Client: Which surface of the target does my nanobody cover? The target is a nucleotidyltransferase from Bacillaceae, possibly just one domain of it.

Target sequence: MIIPKNVNDQIVEISQKSPCIKKVVLFGSRAYGDNKERSDIDLAVFAPEISQREWAKFIELIDESLETLLKIDLVLWETAPEKLKEEIKKCHYVLYEK

Starting nanobody: QVQLVESGGGSVQAGGSLRLSCAASGNTSSLSNMGWFRQGPGKEREGVASILIFVSPAYYTDSVKGRFTISQDNAKNTIYLQMNSLKPEDTAMYFCAGTDALFYSVDKPEYYSYWGRGTQVTVSS

In silico complex, binder last:
Amino acid sequence: MIIPKNVNDQIVEISQKSPCIKKVVLFGSRAYGDNKERSDIDLAVFAPEISQREWAKFIELIDESLETLLKIDLVLWETAPEKLKEEIKKCHYVLYEK
Amino acid sequence: QVQLVESGGGSVQAGGSLRLSCAASGNTSSLSNMGWFRQGPGKEREGVASILIFVSPAYYTDSVKGRFTISQDNAKNTIYLQMNSLKPEDTAMYFCAGTDALFYSVDKPEYYSYWGRGTQVTVSS
């Protein structure tokens, strides 16, 4: 598994309970498969109608709920820089899609 | 276009405090995240603190938690970094950064589009 199974399951559960979230993808070193044990988990979140306040609540749920010592980095797809979007399009793994 | 200008750097003895400021100008209504990075001599740039503009959750790298506080004054389009209990290892050029991206991270410089020139902080033993 590219990320720990319990973490994957927790991301899916939180996303299912968050109506604004349409898709979550893994990118970065873990998607390439050249990650180290302690590499960050880099996630892009697709949520075209999410407000800044709803985004902050989603972050809070992730921070409170995930049972891991690994750092979780999140970016909202719709606001990501174009160069980052191109990187993500080239290599990603879909964890959740509504 | 957004311009970022840092101020408040200087020299201080270990245990001392400094307050950095970063004023944003230009099209600042698009900014969603701002933060502070630092780069010591011969080292890579590292994240220090990040804040979501207007909603104010703040994030810190572990080495500064409990000592540094990021805050914002949205009326002045300015963020601050209050640095207490300074240590020699905090010596670095400190950079303000900003972006219109929404994210949760403190240490991803590639997510930021706008950067200040930096302000030097030197902490002596």

Consultant: It covers a patch of helices, strands and loops. The target's strand from Ile72 to Leu76 pairs with the nanobody's CDR3 loop, while the helix bearing Trp55 and Ile59 meets both CDR2 and CDR3. Target residues Asp40, Asp42 and Asp73 form an acidic cluster. Numbering runs sequentially along each chain, with no antibody scheme. All structures here are models, and their consequences for binding are computed estimates that no experiment has checked.

Client: Take the starting nanobody as the baseline, the best design so far. What happens on mutating its leucine 102 to serine?

Consultant: Leu102, in CDR3, rests against the target's Gln52, Trp55 and Leu76, and its backbone hydrogen-bonds to Leu76 and Thr79. The calculation is indifferent to the mutation, so the baseline stays. Serine loses Gln52, and a couple of contacts elsewhere lapse, but both hydrogen bonds survive. The backbone may matter more here than the side chain.

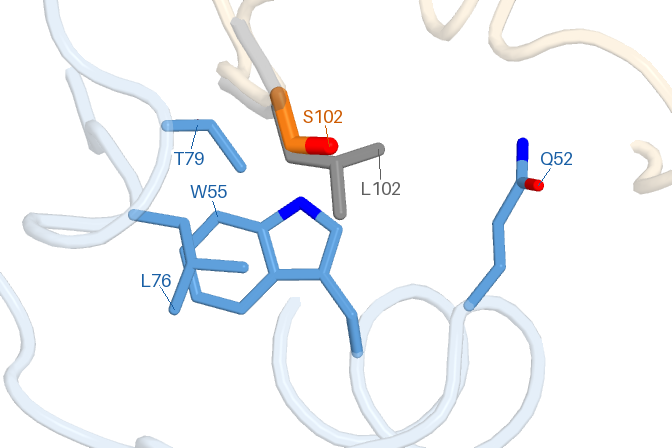
Leucine 102 to serine near Gln52, Trp55, Leu76 and Thr79, with the old side chain gray, the new one orange and target residues blue. These views use one predicted model apiece and draw its polar contacts as dashes; the text follows the consensus of the predictions, so the two can differ.

Client: And aspartate 107 to lysine?

Consultant: Asp107, in CDR3, has no lasting contact with the target. Predicted stability is about unchanged. The new lysine forms a salt bridge with the target's Asp40, but the nanobody's Lys108 loses its own bridge to that residue, so one interaction seems merely to replace another.

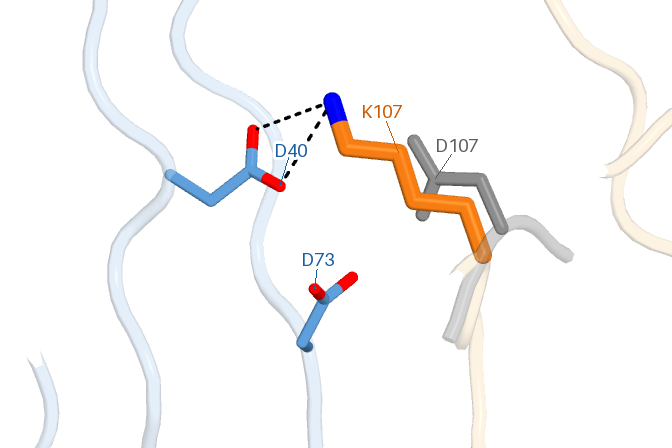
Aspartate 107 to lysine, with the target's Asp40 and Asp73.

Client: What about serine 105 to glutamate?

Consultant: Ser105, in CDR3, sits against the target's Asp73 and hydrogen-bonds to it. The mutation is predicted to destabilize the complex severely, and no reliable binding arrangement emerges. Glutamate is plausibly too long for the spot, and it would bring negative charge next to an aspartate.

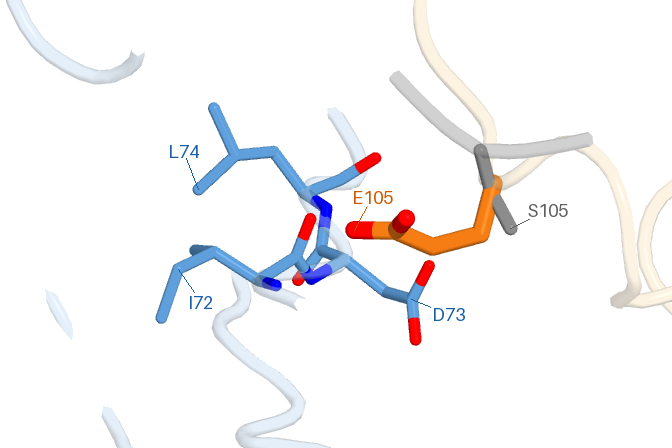
Serine 105 to glutamate, laid onto the earlier design's pose beside the target's Ile72, Asp73 and Leu74.

Client: How does tyrosine 104 to phenylalanine fare?

Consultant: Tyr104, in CDR3, lies against the target's Ile59 and Leu74, hydrogen-bonds to Asp63, and pairs backbone to backbone with Leu74. The mutant is neither favored nor disfavored. Phenylalanine keeps the packing and backbone pairing, and touches Asp63 without bonding to it, which suggests the hydroxyl is dispensable.

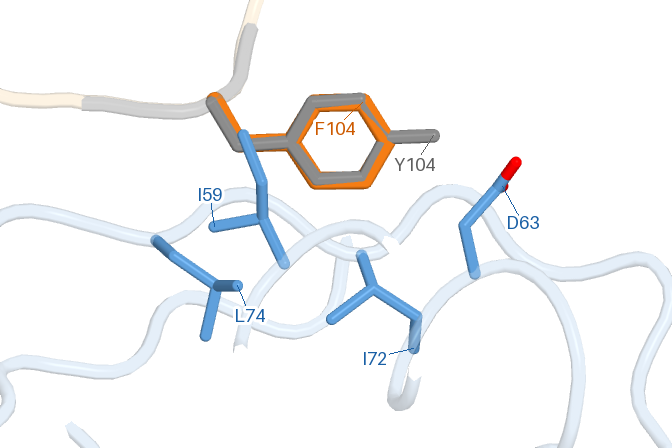
Tyrosine 104 to phenylalanine among the target's Ile59, Asp63, Ile72 and Leu74.

Client: Suppose we mutate leucine 102 to proline.

Consultant: This is the leucine whose backbone bonds to the target's Leu76 and Thr79. The calculation strongly disfavors the mutant and cannot place it with confidence. Proline lacks the amide hydrogen that serine retains, and it restricts the backbone, so it probably disrupts pairing with the target strand.

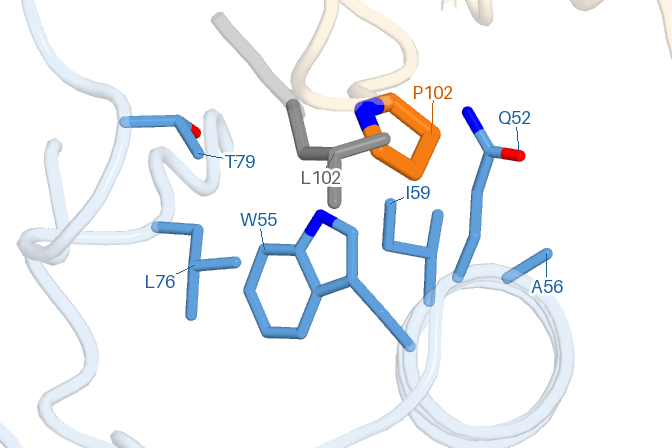
Leucine 102 to proline, with target residues including Trp55, Leu76 and Thr79.

Client: What does phenylalanine 103 to isoleucine do?

Consultant: Phe103, in CDR3, contacts the target's Val75. The mutation is predicted to stabilize the complex greatly, and this mutant becomes the baseline. Isoleucine keeps Val75 and gains a backbone hydrogen bond to the target's Trp55. The nanobody's Lys108 also settles against Asp40, and its Tyr111 against Phe27. A compact, beta-branched hydrophobic residue suits an extended backbone and may seat the loop better than a ring does.

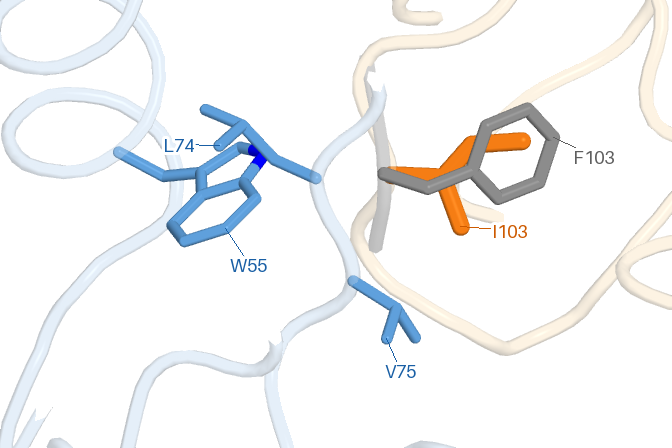
Phenylalanine 103 to isoleucine beside the target's Trp55, Leu74 and Val75.

Client: From there, isoleucine 103 to alanine?

Consultant: Ile103 supplies that Val75 contact and the backbone bond to Trp55. The mutant is heavily disfavored. Alanine still touches the target's Val75, but the hydrogen bond disappears. A lone methyl group is probably too small to hold the loop in position.

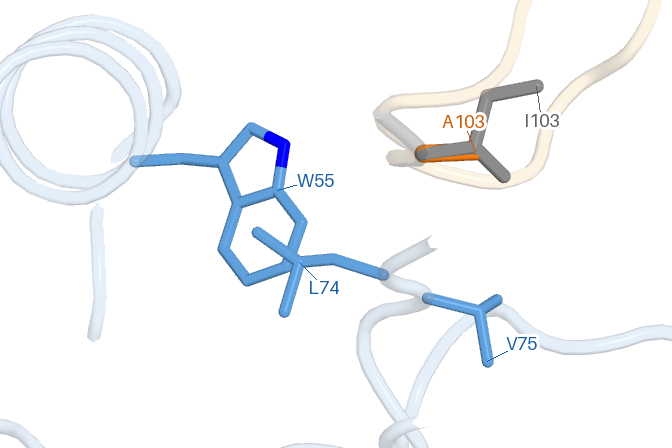
Isoleucine 103 to alanine, with the target's Trp55, Leu74 and Val75.

Client: And tyrosine 111 to leucine?

Consultant: Tyr111, in CDR3, leans on the target's Phe27 and Leu84. A large destabilization is predicted, with no trustworthy model of the complex. Leucine is hydrophobic but may lack the reach and flat face needed to span that patch.

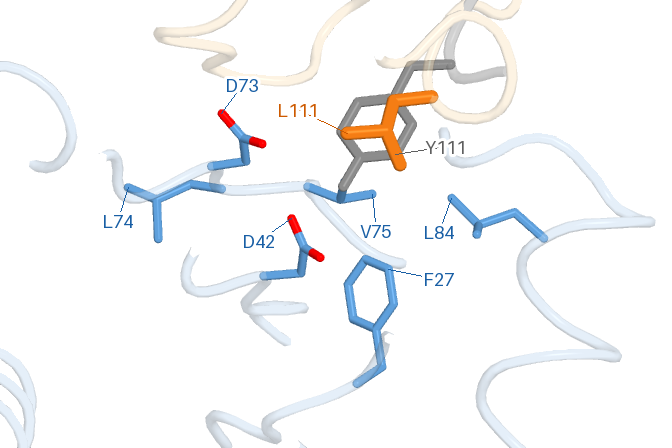
Tyrosine 111 to leucine near target residues including Phe27, Val75 and Leu84.

Client: How about serine 105 to histidine?

Consultant: The baseline's serine still hydrogen-bonds to the target's Asp73. The calculation disfavors the mutation. Histidine touches Asp73 and makes hydrogen bonds with the target's Lys71 and Ile72, but the bond to Asp73 is gone. In CDR2, Leu52 and Tyr59 lose the target's Ala56 and Ile59, respectively. The larger residue appears to shift the nanobody away from the helix.

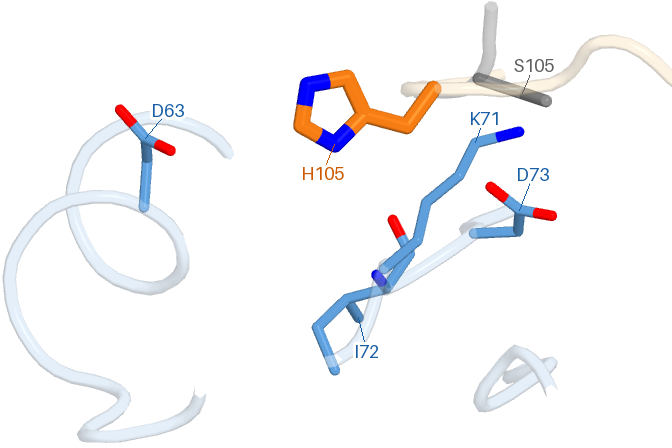
Serine 105 to histidine, with the target's Asp63, Lys71, Ile72 and Asp73.

Client: And serine 105 to tyrosine?

Consultant: This replaces the same partner of Asp73, and it is predicted to destabilize the complex. Tyrosine makes only a backbone hydrogen bond to the target's Lys71. The same CDR2 contacts vanish, as does the bond from the nanobody's Ile103 to Trp55. Crowding again seems likely.

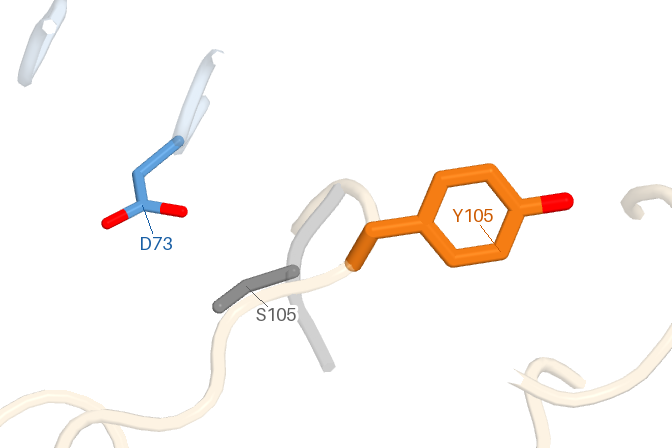
Serine 105 to tyrosine beside the target's Asp73.

Client: What comes of isoleucine 103 to threonine?

Consultant: Ile103 touches the target's Val75 and bonds through its backbone to Trp55. The mutant is disfavored, though less than the alanine one. Threonine preserves both interactions, so the contacts alone do not explain the drop. It shares isoleucine's branching but is smaller and polar, and may cover Val75 less well.

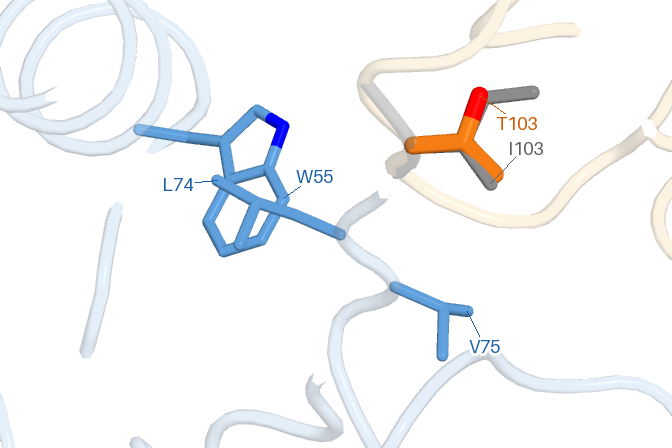
Isoleucine 103 to threonine near the target's Trp55, Leu74 and Val75.

Client: What about tyrosine 104 to asparagine?

Consultant: In this baseline, Tyr104 nestles among the target's Ile59, Asp63 and Leu74. The prediction is a less stable complex. Asparagine keeps Ile59 and Leu74 and adds hydrogen bonds to the backbone of the target's Ile72 and Leu74, but loses Asp63. The nanobody's Ile103 and Ser105 also lose their bonds to Trp55 and Asp73. New polar bonds apparently cannot substitute for the ring.

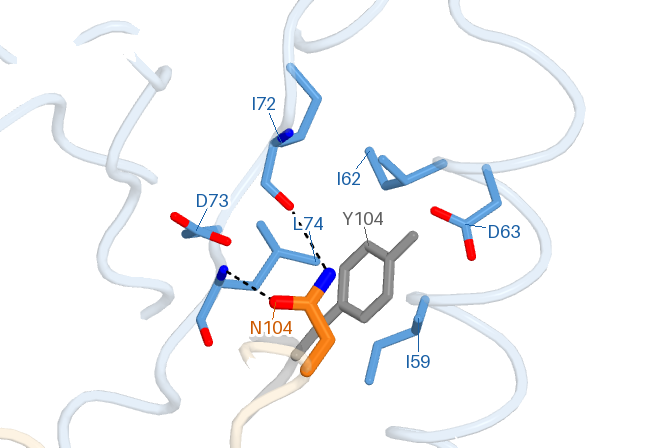
Tyrosine 104 to asparagine, with target residues including Ile59, Asp63, Ile72 and Leu74.

Client: And leucine 31 to alanine?

Consultant: Leu31, in CDR1, makes no persistent contact with the target. The calculation sees essentially no difference, and the baseline stands. Alanine makes none either, which probably explains the result, although the nanobody's Tyr111 picks up a hydrogen bond to the target's Asp42.

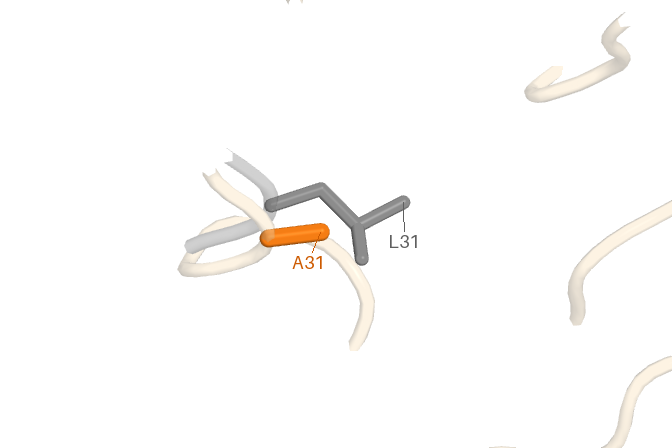
Leucine 31 to alanine, with no target residue near enough to be drawn.

Client: How does serine 105 to arginine turn out?

Consultant: Ser105 sits close against the target's Asp73 and bonds to it. The calculation strongly disfavors this mutant. Arginine abandons Asp73, forming a salt bridge with the target's Asp63 and a backbone bond to Lys71. As with tyrosine, the nanobody loses contacts with the helix at Trp55, Ala56 and Ile59. Since acidic, basic and aromatic replacements all fare worse than serine, size is the likeliest common cause.

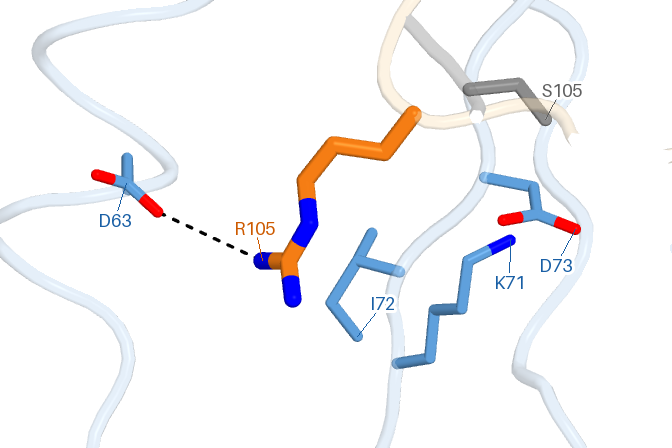
Serine 105 to arginine among the target's Asp63, Lys71, Ile72 and Asp73.

Client: And tyrosine 104 to isoleucine?

Consultant: Tyr104 bridges the target's helix, at Ile59 and Asp63, and its strand, at Leu74. The mutation is predicted to destabilize the complex sharply, leaving no dependable pose. Given the phenylalanine and asparagine results, this site seems to want a flat aromatic ring rather than just any hydrophobic group.

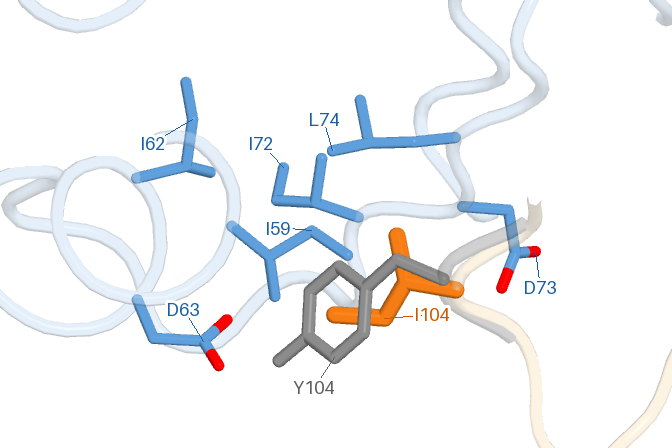
Tyrosine 104 to isoleucine, with target residues including Ile59, Ile62, Asp63 and Leu74.

Client: What happens with proline 57 to leucine?

Consultant: Pro57, in CDR2, only grazes the target's Ala56. The calculation strongly favors this mutant, which becomes the baseline, keeping Ile103. Leucine reaches the target's Ile59, taking over from the nanobody's Tyr59. The nanobody's Phe54 also gains contact with the target's Arg53, and its Tyr111 with Val75. The longer side chain probably covers the helix better, and removing proline may let the loop adjust.

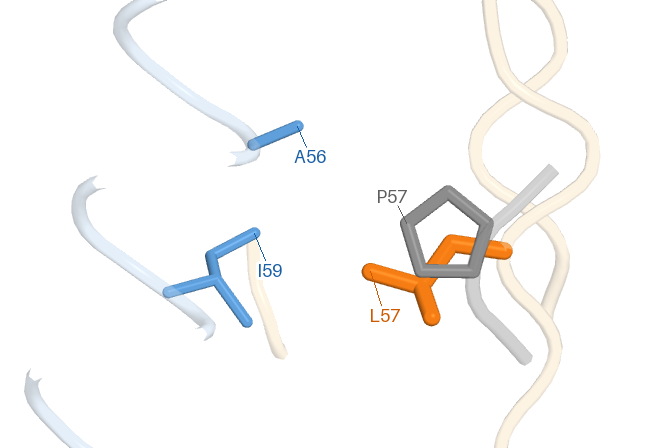
Proline 57 to leucine beside the target's Ala56 and Ile59.

Client: On that baseline, what about tyrosine 104 to phenylalanine?

Consultant: Tyr104 still contacts the target's Ile59, Asp63 and Leu74, with a hydrogen bond to Asp63. Predicted stability again holds about level, so tyrosine stays. Phenylalanine loses that bond but keeps the packing and backbone pairing, while the nanobody's Leu57 and Tyr59 gain contacts with the target's Glu60 and Ile59. The ring seems to do most of the work.

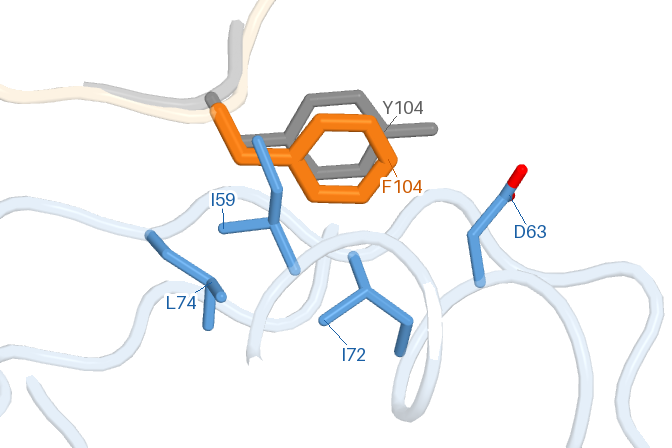
Tyrosine 104 to phenylalanine, shown with the target's Ile59, Asp63, Ile72 and Leu74.

Client: Which design is best overall?

Consultant: The one combining phenylalanine 103 to isoleucine with proline 57 to leucine. It is predicted to form a far more stable complex than the starting nanobody, and its interface is modeled with confidence.

Final nanobody: QVQLVESGGGSVQAGGSLRLSCAASGNTSSLSNMGWFRQGPGKEREGVASILIFVSLAYYTDSVKGRFTISQDNAKNTIYLQMNSLKPEDTAMYFCAGTDALIYSVDKPEYYSYWGRGTQVTVSS

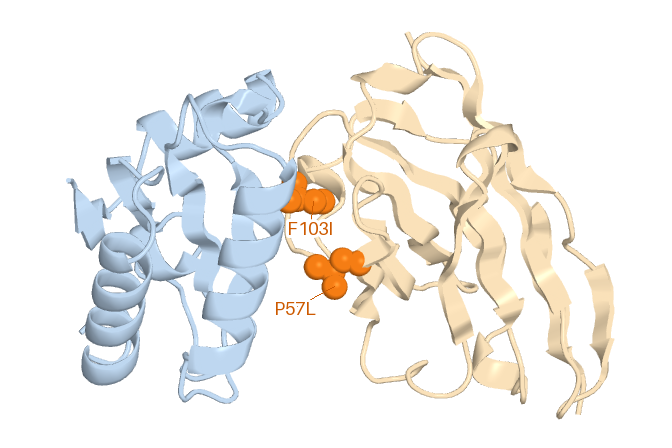
The whole final complex, with the target pale blue, the nanobody pale orange and the side chains that differ from the start as orange spheres.

Client: So what does this target want from a binder?

Consultant: The predictions favor a CDR3 that pairs its backbone with the target's Leu74 and Leu76. Along it, position 102 accepts leucine or serine, 103 prefers isoleucine against the target's Val75, and 104 needs an aromatic ring between helix and strand, with the hydroxyl optional. Position 105 does best as a small serine bonded to the target's Asp73.

The favored design also keeps the nanobody's Tyr111 over the target's Phe27 and Leu84, and places CDR2's Leu57 on the target's Ile59. Its Lys108 forms salt bridges with the target's Asp40 and Asp42, though that position is never varied, and another lysine at 107 brings no predicted gain.

The calculations argue against proline at 102, phenylalanine or smaller substitutes for isoleucine at 103, losing the ring at 104 or 111, and bulk at 105, even when it offers a new hydrogen bond or salt bridge.